# Mutations in a minibinder against Paenibacillus UreE

The target is the urease accessory protein UreE from Paenibacillus.

Target sequence: MIIEEIVARLEQLSAENTGNRHLEKVYLPSDDLVKRIQRVVTDHGRELGISLRQPMDLSHGDVLYMDDHNMIVVEVLPEDILVIQPRCMREMGDIAHKLGNRHLPAQFESDRMLIQYDYLIEEMLVQADIPYLRETMKVSQPFRHIGHSHG

Starting binder sequence: MTLEEDFEDFKEWFKEKFKGASSRELKETFQAILEFFKELAKHSPEYESFRERAIKLFEELLKEQ

A model of the two together, with the target as the first chain:
Amino acid sequence: MIIEEIVARLEQLSAENTGNRHLEKVYLPSDDLVKRIQRVVTDHGRELGISLRQPMDLSHGDVLYMDDHNMIVVEVLPEDILVIQPRCMREMGDIAHKLGNRHLPAQFESDRMLIQYDYLIEEMLVQADIPYLRETMKVSQPFRHIGHSHG
Amino acid sequence: MTLEEDFEDFKEWFKEKFKGASSRELKETFQAILEFFKELAKHSPEYESFRERAIKLFEELLKEQ
Repeated sequence: MIIEEIVARLEQLSAENTGNRHLEKVYLPSDDLVKRIQRVVTDHGRELGISLRQPMDLSHGDVLYMDDHNMIVVEVLPEDILVIQPRCMREMGDIAHKLGNRHLPAQFESDRMLIQYDYLIEEMLVQADIPYLRETMKVSQPFRHIGHSHG
Repeated sequence: MTLEEDFEDFKEWFKEKFKGASSRELKETFQAILEFFKELAKHSPEYESFRERAIKLFEELLKEQ
């Protein structure tokens, strides 16, 4: 089976639609969300080819296949995340310098930033007294490099 | 704290932290910080003037090398 497009978003389907279908999952680490072309295996052992026609990323909750009885959905694996909440531009600059030195990708939200767990970054955050939390979570979007991307 | 006060605190911190840094170290650090603030401004547009001020600060500090 070859998947050439995303057919729906799980969050946009009614509870009746999802409740009437068996949910088969493709578990992906967040780093694989950027792979338009990849071979995957579902939690039922089914092998699929993903070959998206559009230049796009996968996301948690993407529906790859749907019929009357079954649906196949992308589920991002949980991972350790540092949720960093800088209070001011000085703390933001300190973080940017530290992440740049380690060439680490990140995500930005309006009131926080996320990175994949790195023990040296956690040590630096503690030493600099920058507020953060360590959480296991399923990120919906892939991480992107900042301060290091020189294409 | 106002954006002006916030930027002044950042400037004083940066000058102290990178006092005596090489030109290469300053350029690498500037690039990392500017890319970070570019992303920040996409999510928090009130910081666009901050990125512009940071560019001017970095140009000034590089001339002092």

All structures and binding changes described here are computed predictions, and none is confirmed by measurement.

## Phe7Tyr and Glu39Gln

Under Phe7Tyr and Glu39Gln, the binder's predicted affinity does not move appreciably. In its first helix, Tyr7 rests against target Met89, which Phe7 only grazes. In the second, Gln39 keeps the glutamate's contact with target Phe108, suggesting that the charge is dispensable. The starting design remains the parent sequence.

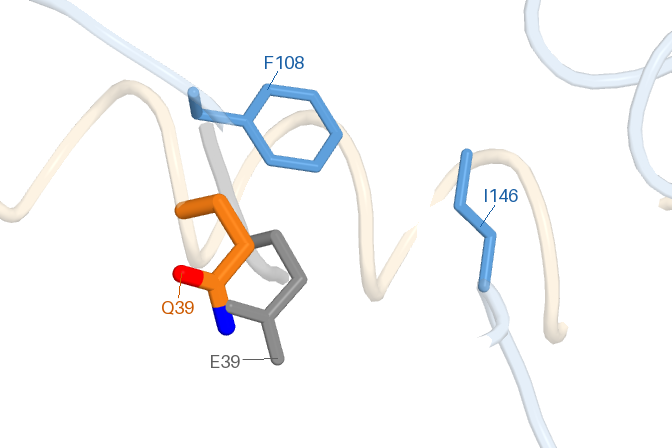
Glu39Gln beside target Phe108 and Ile146, with the old side chain gray, the new one orange and target residues blue. The close-ups each come from a single predicted structure, whose polar contacts are dashed; the text goes by what most predictions agree on, which may be fewer bonds.

## Phe18Met

The Phe18Met variant's modelled grip on the target is looser than before. Binder Phe18 lies against target His97, whereas methionine finds no stable partner. Binder Lys17 takes up a His97 contact, but apparently cannot replace the ring here. Phe18 stays.

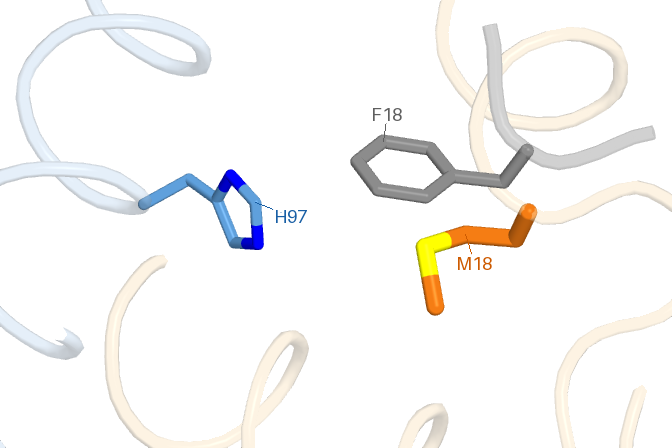
Phe18Met near target His97.

## Phe10Lys

In the presence of Phe10Lys, predicted binding appears greatly diminished. Phe10, in the binder's first helix, covers target Met89 and Arg90; with lysine, no reliable complex emerges. A positive charge probably suits neither the nonpolar methionine nor the like-charged arginine. The mutation is dropped.

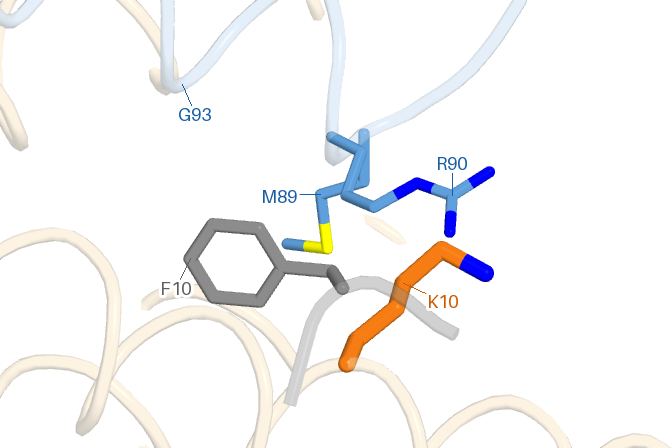
Phe10Lys with target Met89, Arg90 and Gly93.

## Asp6Met and Phe36Asp

The computed interaction made by the Asp6Met/Phe36Asp variant loses much of its strength against the parent sequence, and its placement is uncertain. Binder Asp6 normally touches target Cys88 and Met89 and hydrogen-bonds to the Met89 backbone. Binder Phe36 sits among target Met92, Ala96, Phe108, Met113 and Ile146. Removing that hydrogen bond or putting a carboxylate in this nonpolar pocket could each be costly. Neither mutation is kept.

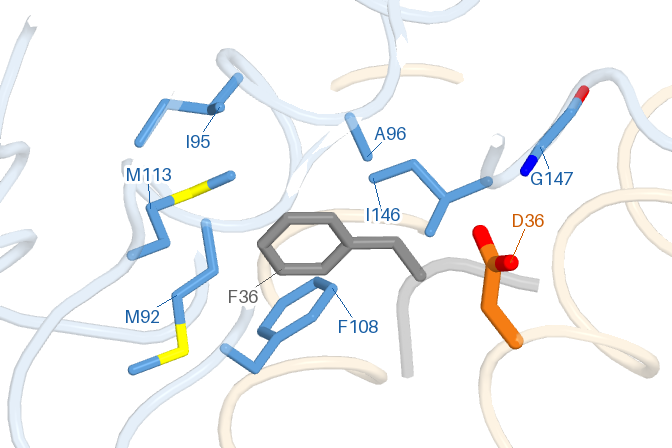
Phe36Asp, laid onto the earlier pose, among target Met92, Ala96, Phe108, Met113 and Ile146.

## Leu3Phe

The Leu3Phe variant is predicted to bind the target about as well. Near the binder's N-terminus, phenylalanine reaches target Met89, where leucine makes no lasting contact. Met89 already has several partners, so another may add little. Leu3 stays.

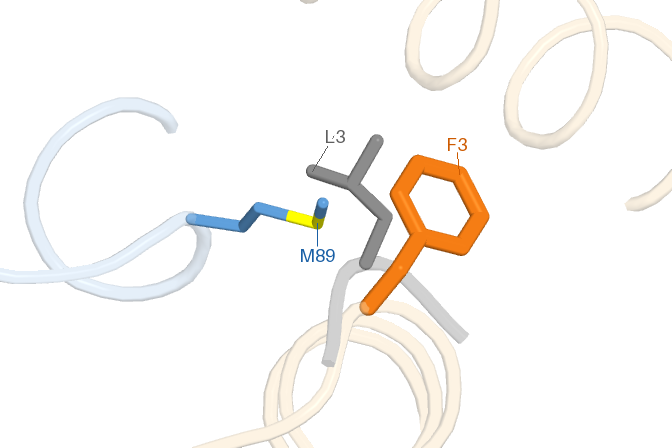
Leu3Phe next to target Met89.

## Ala32Ile and Ser49Pro

Under Ala32Ile and Ser49Pro, predicted affinity moves upward. In the binder's second helix, Ala32 merely brushes target Ala96 and Gly100, while the larger Ile32 settles against Gly100, whose lack of a side chain leaves room. Position 49, in the third helix, stays off the interface. Binder Asp9 gains target Arg90, Phe37 gains Gly93, and Phe36 trades Met92 for Leu99.

Ile32 is the more direct explanation, but an effect of proline on the fold cannot be excluded. Both mutations enter the parent sequence.

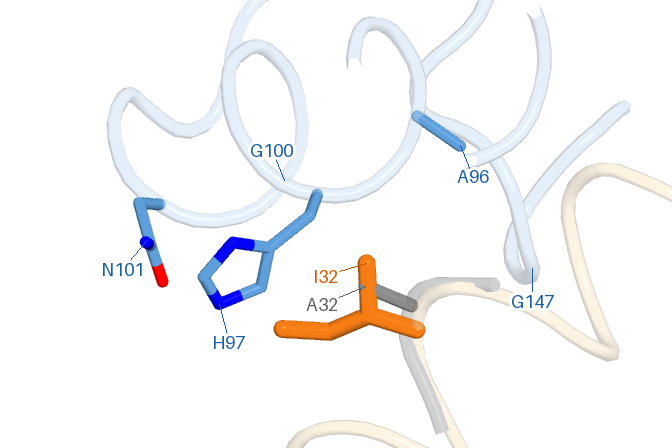
Ala32Ile facing target Ala96, His97 and Gly100.

## Phe36Leu and Glu39Tyr

The Phe36Leu/Glu39Tyr variant's predicted grip is looser than before. The binder shifts, and Leu36 touches target Met92, Phe108 and Met113 but gives up Ala96, Leu99 and Ile146. Tyr39 spreads along target Phe108 to Asp111, while binder Ile32 leaves Gly100. Leucine may underfill the pocket, though the bulky tyrosine could also be responsible. Both are discarded.

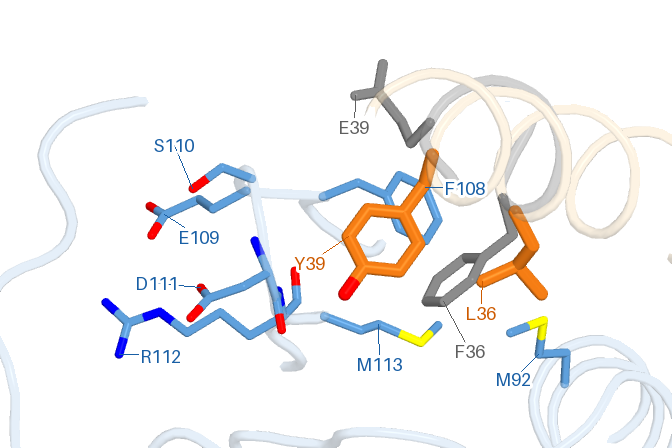
Phe36Leu and Glu39Tyr near target Met92 and Phe108 through Met113, with the old binder laid onto the new pose.

## Leu40Pro

In the presence of Leu40Pro, modelled binding appears diminished. Binder Leu40 bridges target Met89, Met92 and Phe108; proline holds none of them, and the binder moves. Besides removing nonpolar bulk, proline probably distorts the second helix, since it lacks a backbone NH. Leu40 stays.

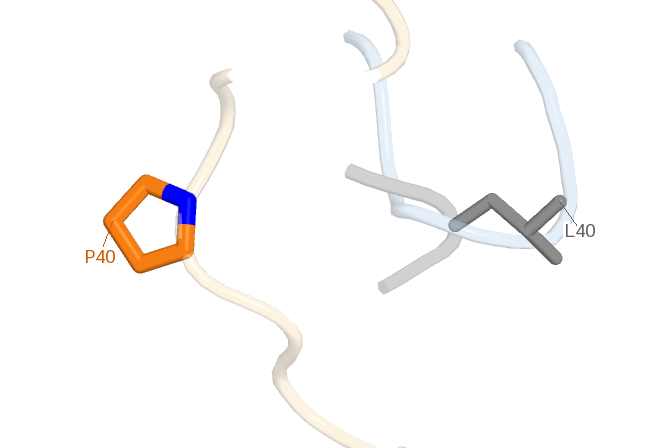
Leu40Pro, with the old binder laid onto the new pose and no target residue close enough to draw.

## Phe10His and Leu40Ile

The predicted interaction made by the Phe10His/Leu40Ile variant loses strength against the parent sequence. Binder His10 retains target Met89 but not Arg90, and Ile40 abandons leucine's partners, only skimming target Ser110. In the altered pose, binder Asp6 also loses its backbone hydrogen bond. A more polar ring or a differently branched side chain could be the cause, and neither is adopted.

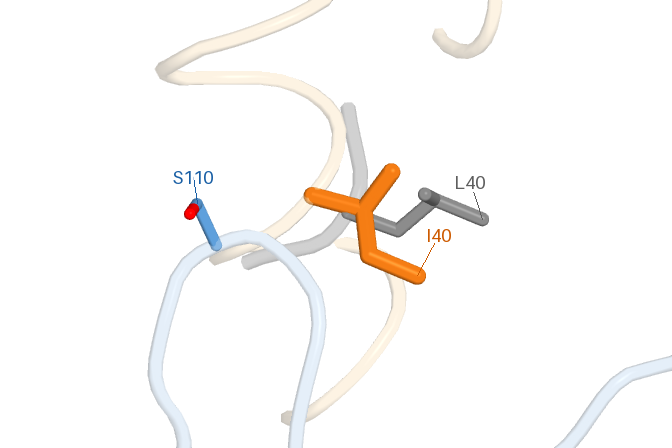
Leu40Ile near target Ser110, with the old binder laid onto the new pose.

## Trp13Tyr

The Trp13Tyr variant is expected to bind about as well. Binder Trp13 lies over Arg90, Gly93 and Asp94 of the target helix. Tyrosine loses Gly93 but hydrogen-bonds to Asp94, while binder Phe14 reaches Gly93 and Lys17 forms a salt bridge with Asp94. These gains seem to offset the smaller ring. Trp13 stays.

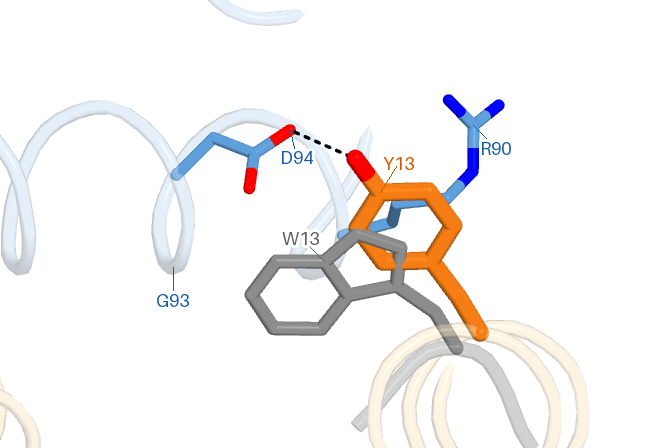
Trp13Tyr over target Arg90, Gly93 and Asp94.

## Phe18Ser and Phe36Lys

Under Phe18Ser and Phe36Lys, computed affinity is essentially unchanged. Binder Ser18 loses target His97. In a shifted pose, Lys36 lays its hydrocarbon chain against target Met92, Phe108 and Met113 and hydrogen-bonds to the backbone of Glu109, Ser110 and Arg112. The pocket thus seems to accept a charged group that can reach polar partners, which may compensate for losing Phe18. The parent sequence is unchanged.

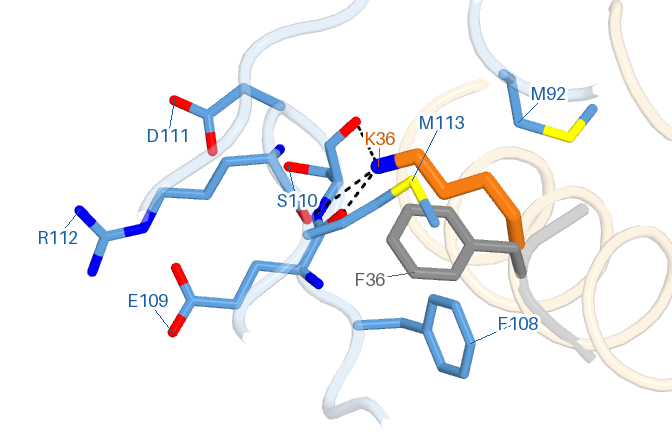
Phe36Lys near target Met92 and Phe108 through Met113, with the old binder laid onto the new pose.

## Asp6Leu

The Asp6Leu variant's modelled grip is looser than before. Leucine still touches target Met89, but loses Cys88 and cannot make aspartate's hydrogen bond to the Met89 backbone. The binder shifts, and its Asp9 and Phe10 leave target Arg90, suggesting that Asp6 helps position the first helix. The mutation is rejected.

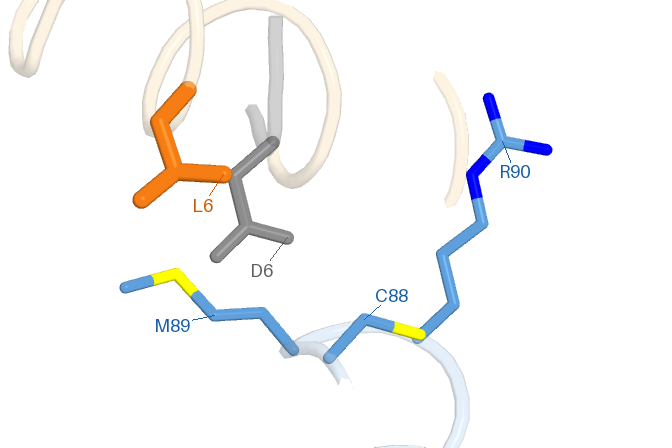
Asp6Leu beside target Cys88, Met89 and Arg90.

## Asp6Tyr and Phe50Met

In the presence of Asp6Tyr and Phe50Met, predicted binding appears sharply diminished. No dependable pose is found. The pair removes both the binder's Asp6 hydrogen bond and a third-helix ring that lies on target Met89. Losing Asp6 may account for part of the decline, but Phe50Met is not tested alone. Both are dropped.

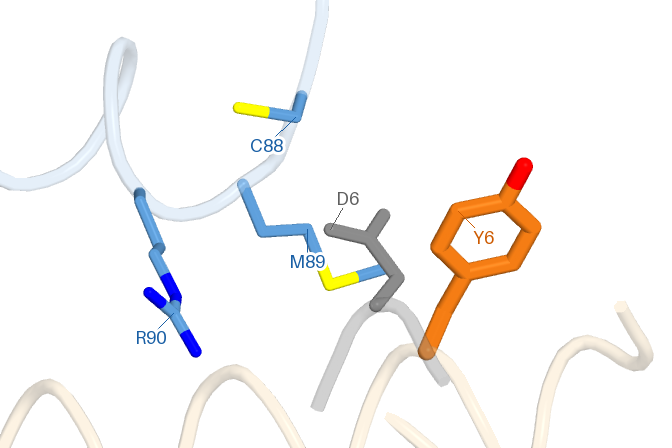
Asp6Tyr at target Cys88, Met89 and Arg90.

## Asp6Val

The computed interaction made by the Asp6Val variant loses a great deal of strength against the parent sequence. Like leucine, valine keeps target Met89 without Cys88 or the hydrogen bond, and binder Asp9 and Phe10 again release target Arg90. These losses do not explain the steeper fall, though valine's low helix propensity might. Asp6 stays.

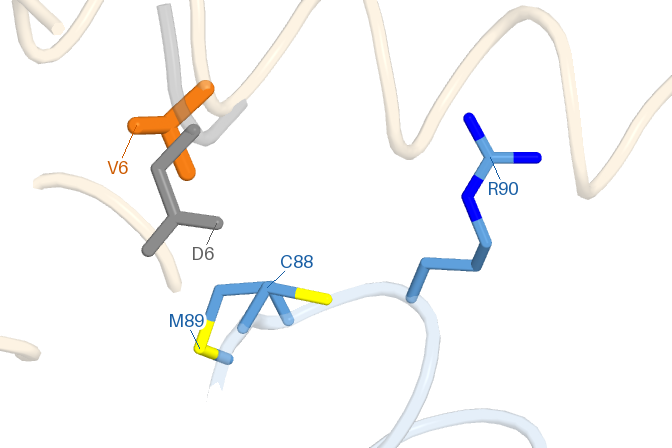
Asp6Val alongside target Cys88, Met89 and Arg90.

## Glu39Thr and Leu40Gly

The Glu39Thr/Leu40Gly variant is predicted to bind the target much worse. Binder Thr39 only grazes target Phe108, and Gly40 gives up Met89 and Met92 for faint contacts along Phe108 to Asp111 as the pose changes. Lost packing and a less stable second helix are both plausible causes. Neither mutation is retained.

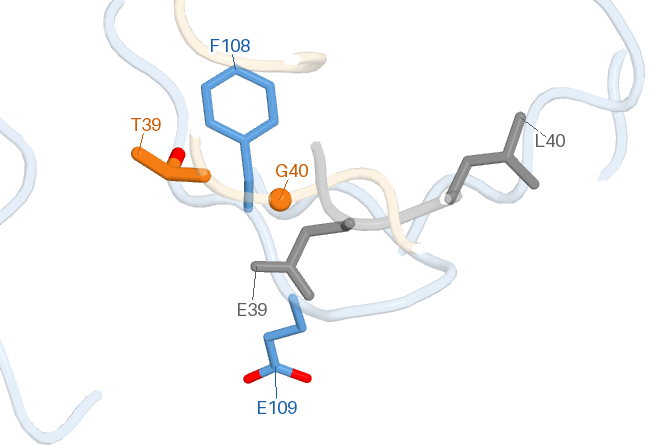
Leu40Gly and Glu39Thr near target Phe108 and Glu109, with the old binder laid onto the new pose.

## Glu39Ile

Under Glu39Ile, predicted affinity stays about level. Isoleucine keeps target Phe108 and exchanges Ile146 for Glu109 and Ser110. The binder shifts, gaining contacts at target His97 while its Ile32 leaves Gly100. Position 39 seems to tolerate a nonpolar side chain without profiting from it, and Glu39 stays.

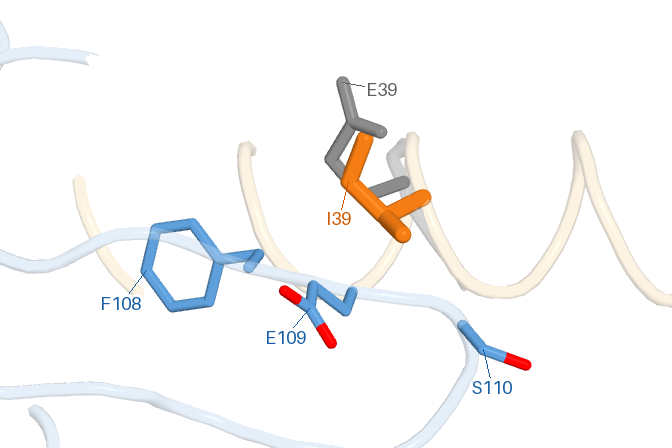
Glu39Ile against target Phe108, Glu109 and Ser110, with the old binder laid onto the new pose.

## Phe36Tyr

The Phe36Tyr variant's predicted grip is tighter than before. The ring keeps target Phe108 and Met113 and exchanges Ala96, Leu99 and Ile146 for Met92. As the binder resettles, its Thr29 and Ile32 reach target Ala96, and Phe7 meets Met89.

Tyrosine may combine good pocket filling with a polar tip suited to the nearby loop. However, no hydrogen bond from it is seen, and Leu36 and Lys36 touch the same nonpolar residues, so contacts alone do not explain the gain. Phe36Tyr joins the parent sequence.

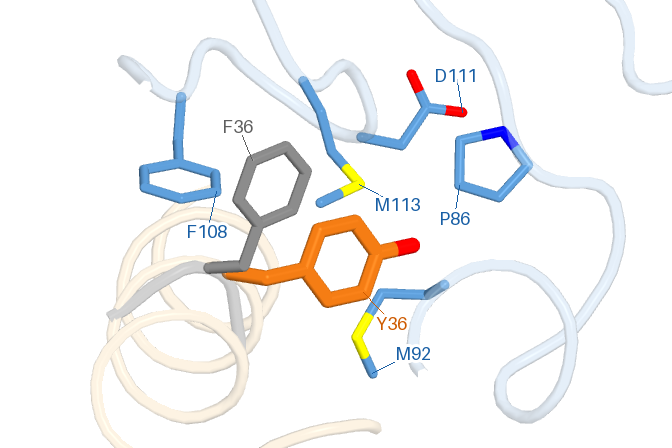
Phe36Tyr among target Pro86, Met92, Phe108, Asp111 and Met113, with the old binder laid onto the new pose.

## Glu39Asn

In the presence of Glu39Asn, modelled binding appears unaffected. Binder Glu39 now lies along target Phe108, Glu109 and Ser110. The shorter asparagine keeps Phe108 and hydrogen-bonds to the Ser110 backbone, apparently an even trade. Glu39 stays.

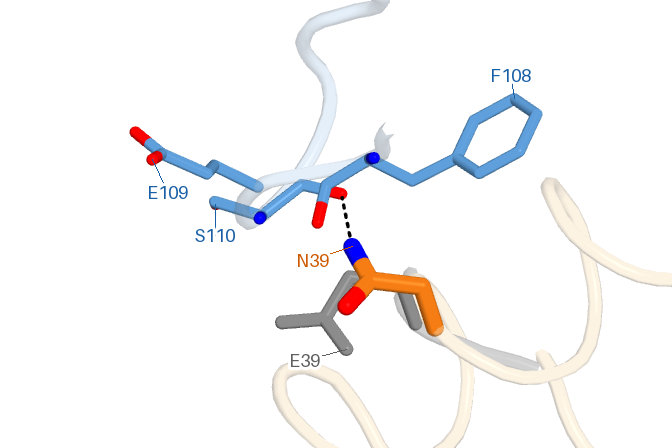
Glu39Asn beside target Phe108, Glu109 and Ser110.

## Phe7Leu

The predicted interaction made by the Phe7Leu variant is far weaker than that of the parent sequence. Binder Phe7 now rests on target Met89, which leucine scarcely reaches. Aromatic rings pack well against methionine, consistent with Tyr7 being tolerated earlier. So small a contact change hardly explains the whole loss, and the ring may also support the binder's fold. Phe7 stays.

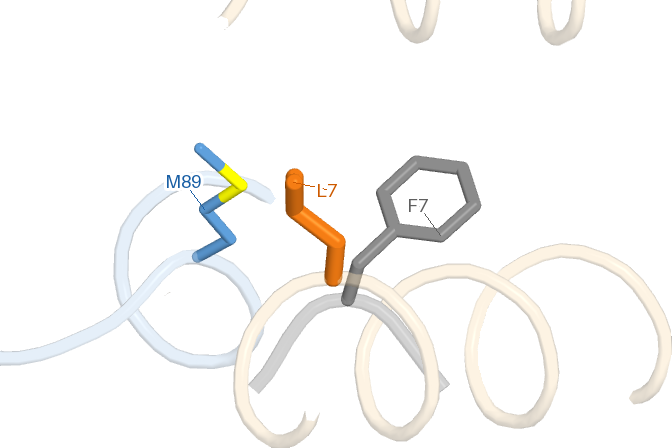
Phe7Leu next to target Met89.

## The final design and what UreE asks of a binder

The best design carries Ala32Ile, Ser49Pro and Phe36Tyr. It is predicted to bind far better than the start, with a confidently modelled interface.

Final binder sequence: MTLEEDFEDFKEWFKEKFKGASSRELKETFQIILEYFKELAKHSPEYEPFRERAIKLFEELLKEQ

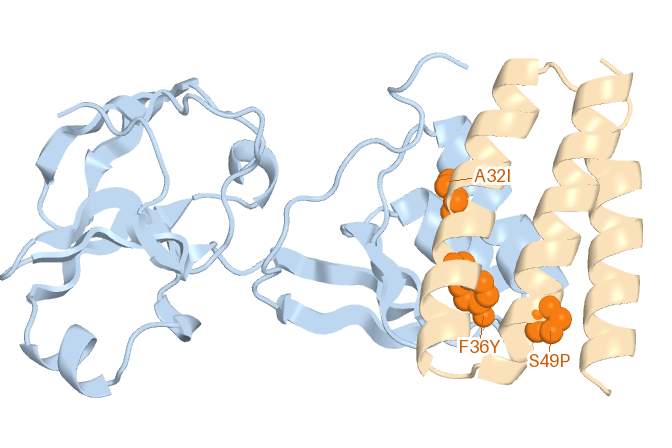
The final complex, with the target pale blue, the binder pale orange and side chains that differ from the start as orange spheres.

The predictions favor surrounding target Met89 with aromatic side chains, notably binder Phe7 and Phe10, while Asp6 hydrogen-bonds to its backbone. Further along that target helix, tryptophan or tyrosine at binder position 13 covers Arg90 and Asp94, and Phe18 suits His97.

At the pocket formed by target Met92, Phe108 and Met113, they favor tyrosine at binder position 36. Nearby, Ile32, introduced together with Pro49, ends up against target Ala96, Leu99 and Phe108. Leucine remains the preferred choice at position 40, although its final contact is with target Asp111 and its replacements were all tried before Tyr36. Position 39 is permissive, accepting glutamine, isoleucine or asparagine.

The predictions argue against nonpolar replacements for binder Asp6, lysine at 10, leucine at 7, methionine at 18 and proline at 40. Aspartate at 36 and glycine at 40 are also suspect, though each appears only in a double mutant. Extra contacts alone, such as those from Phe3, bring no clear predicted benefit.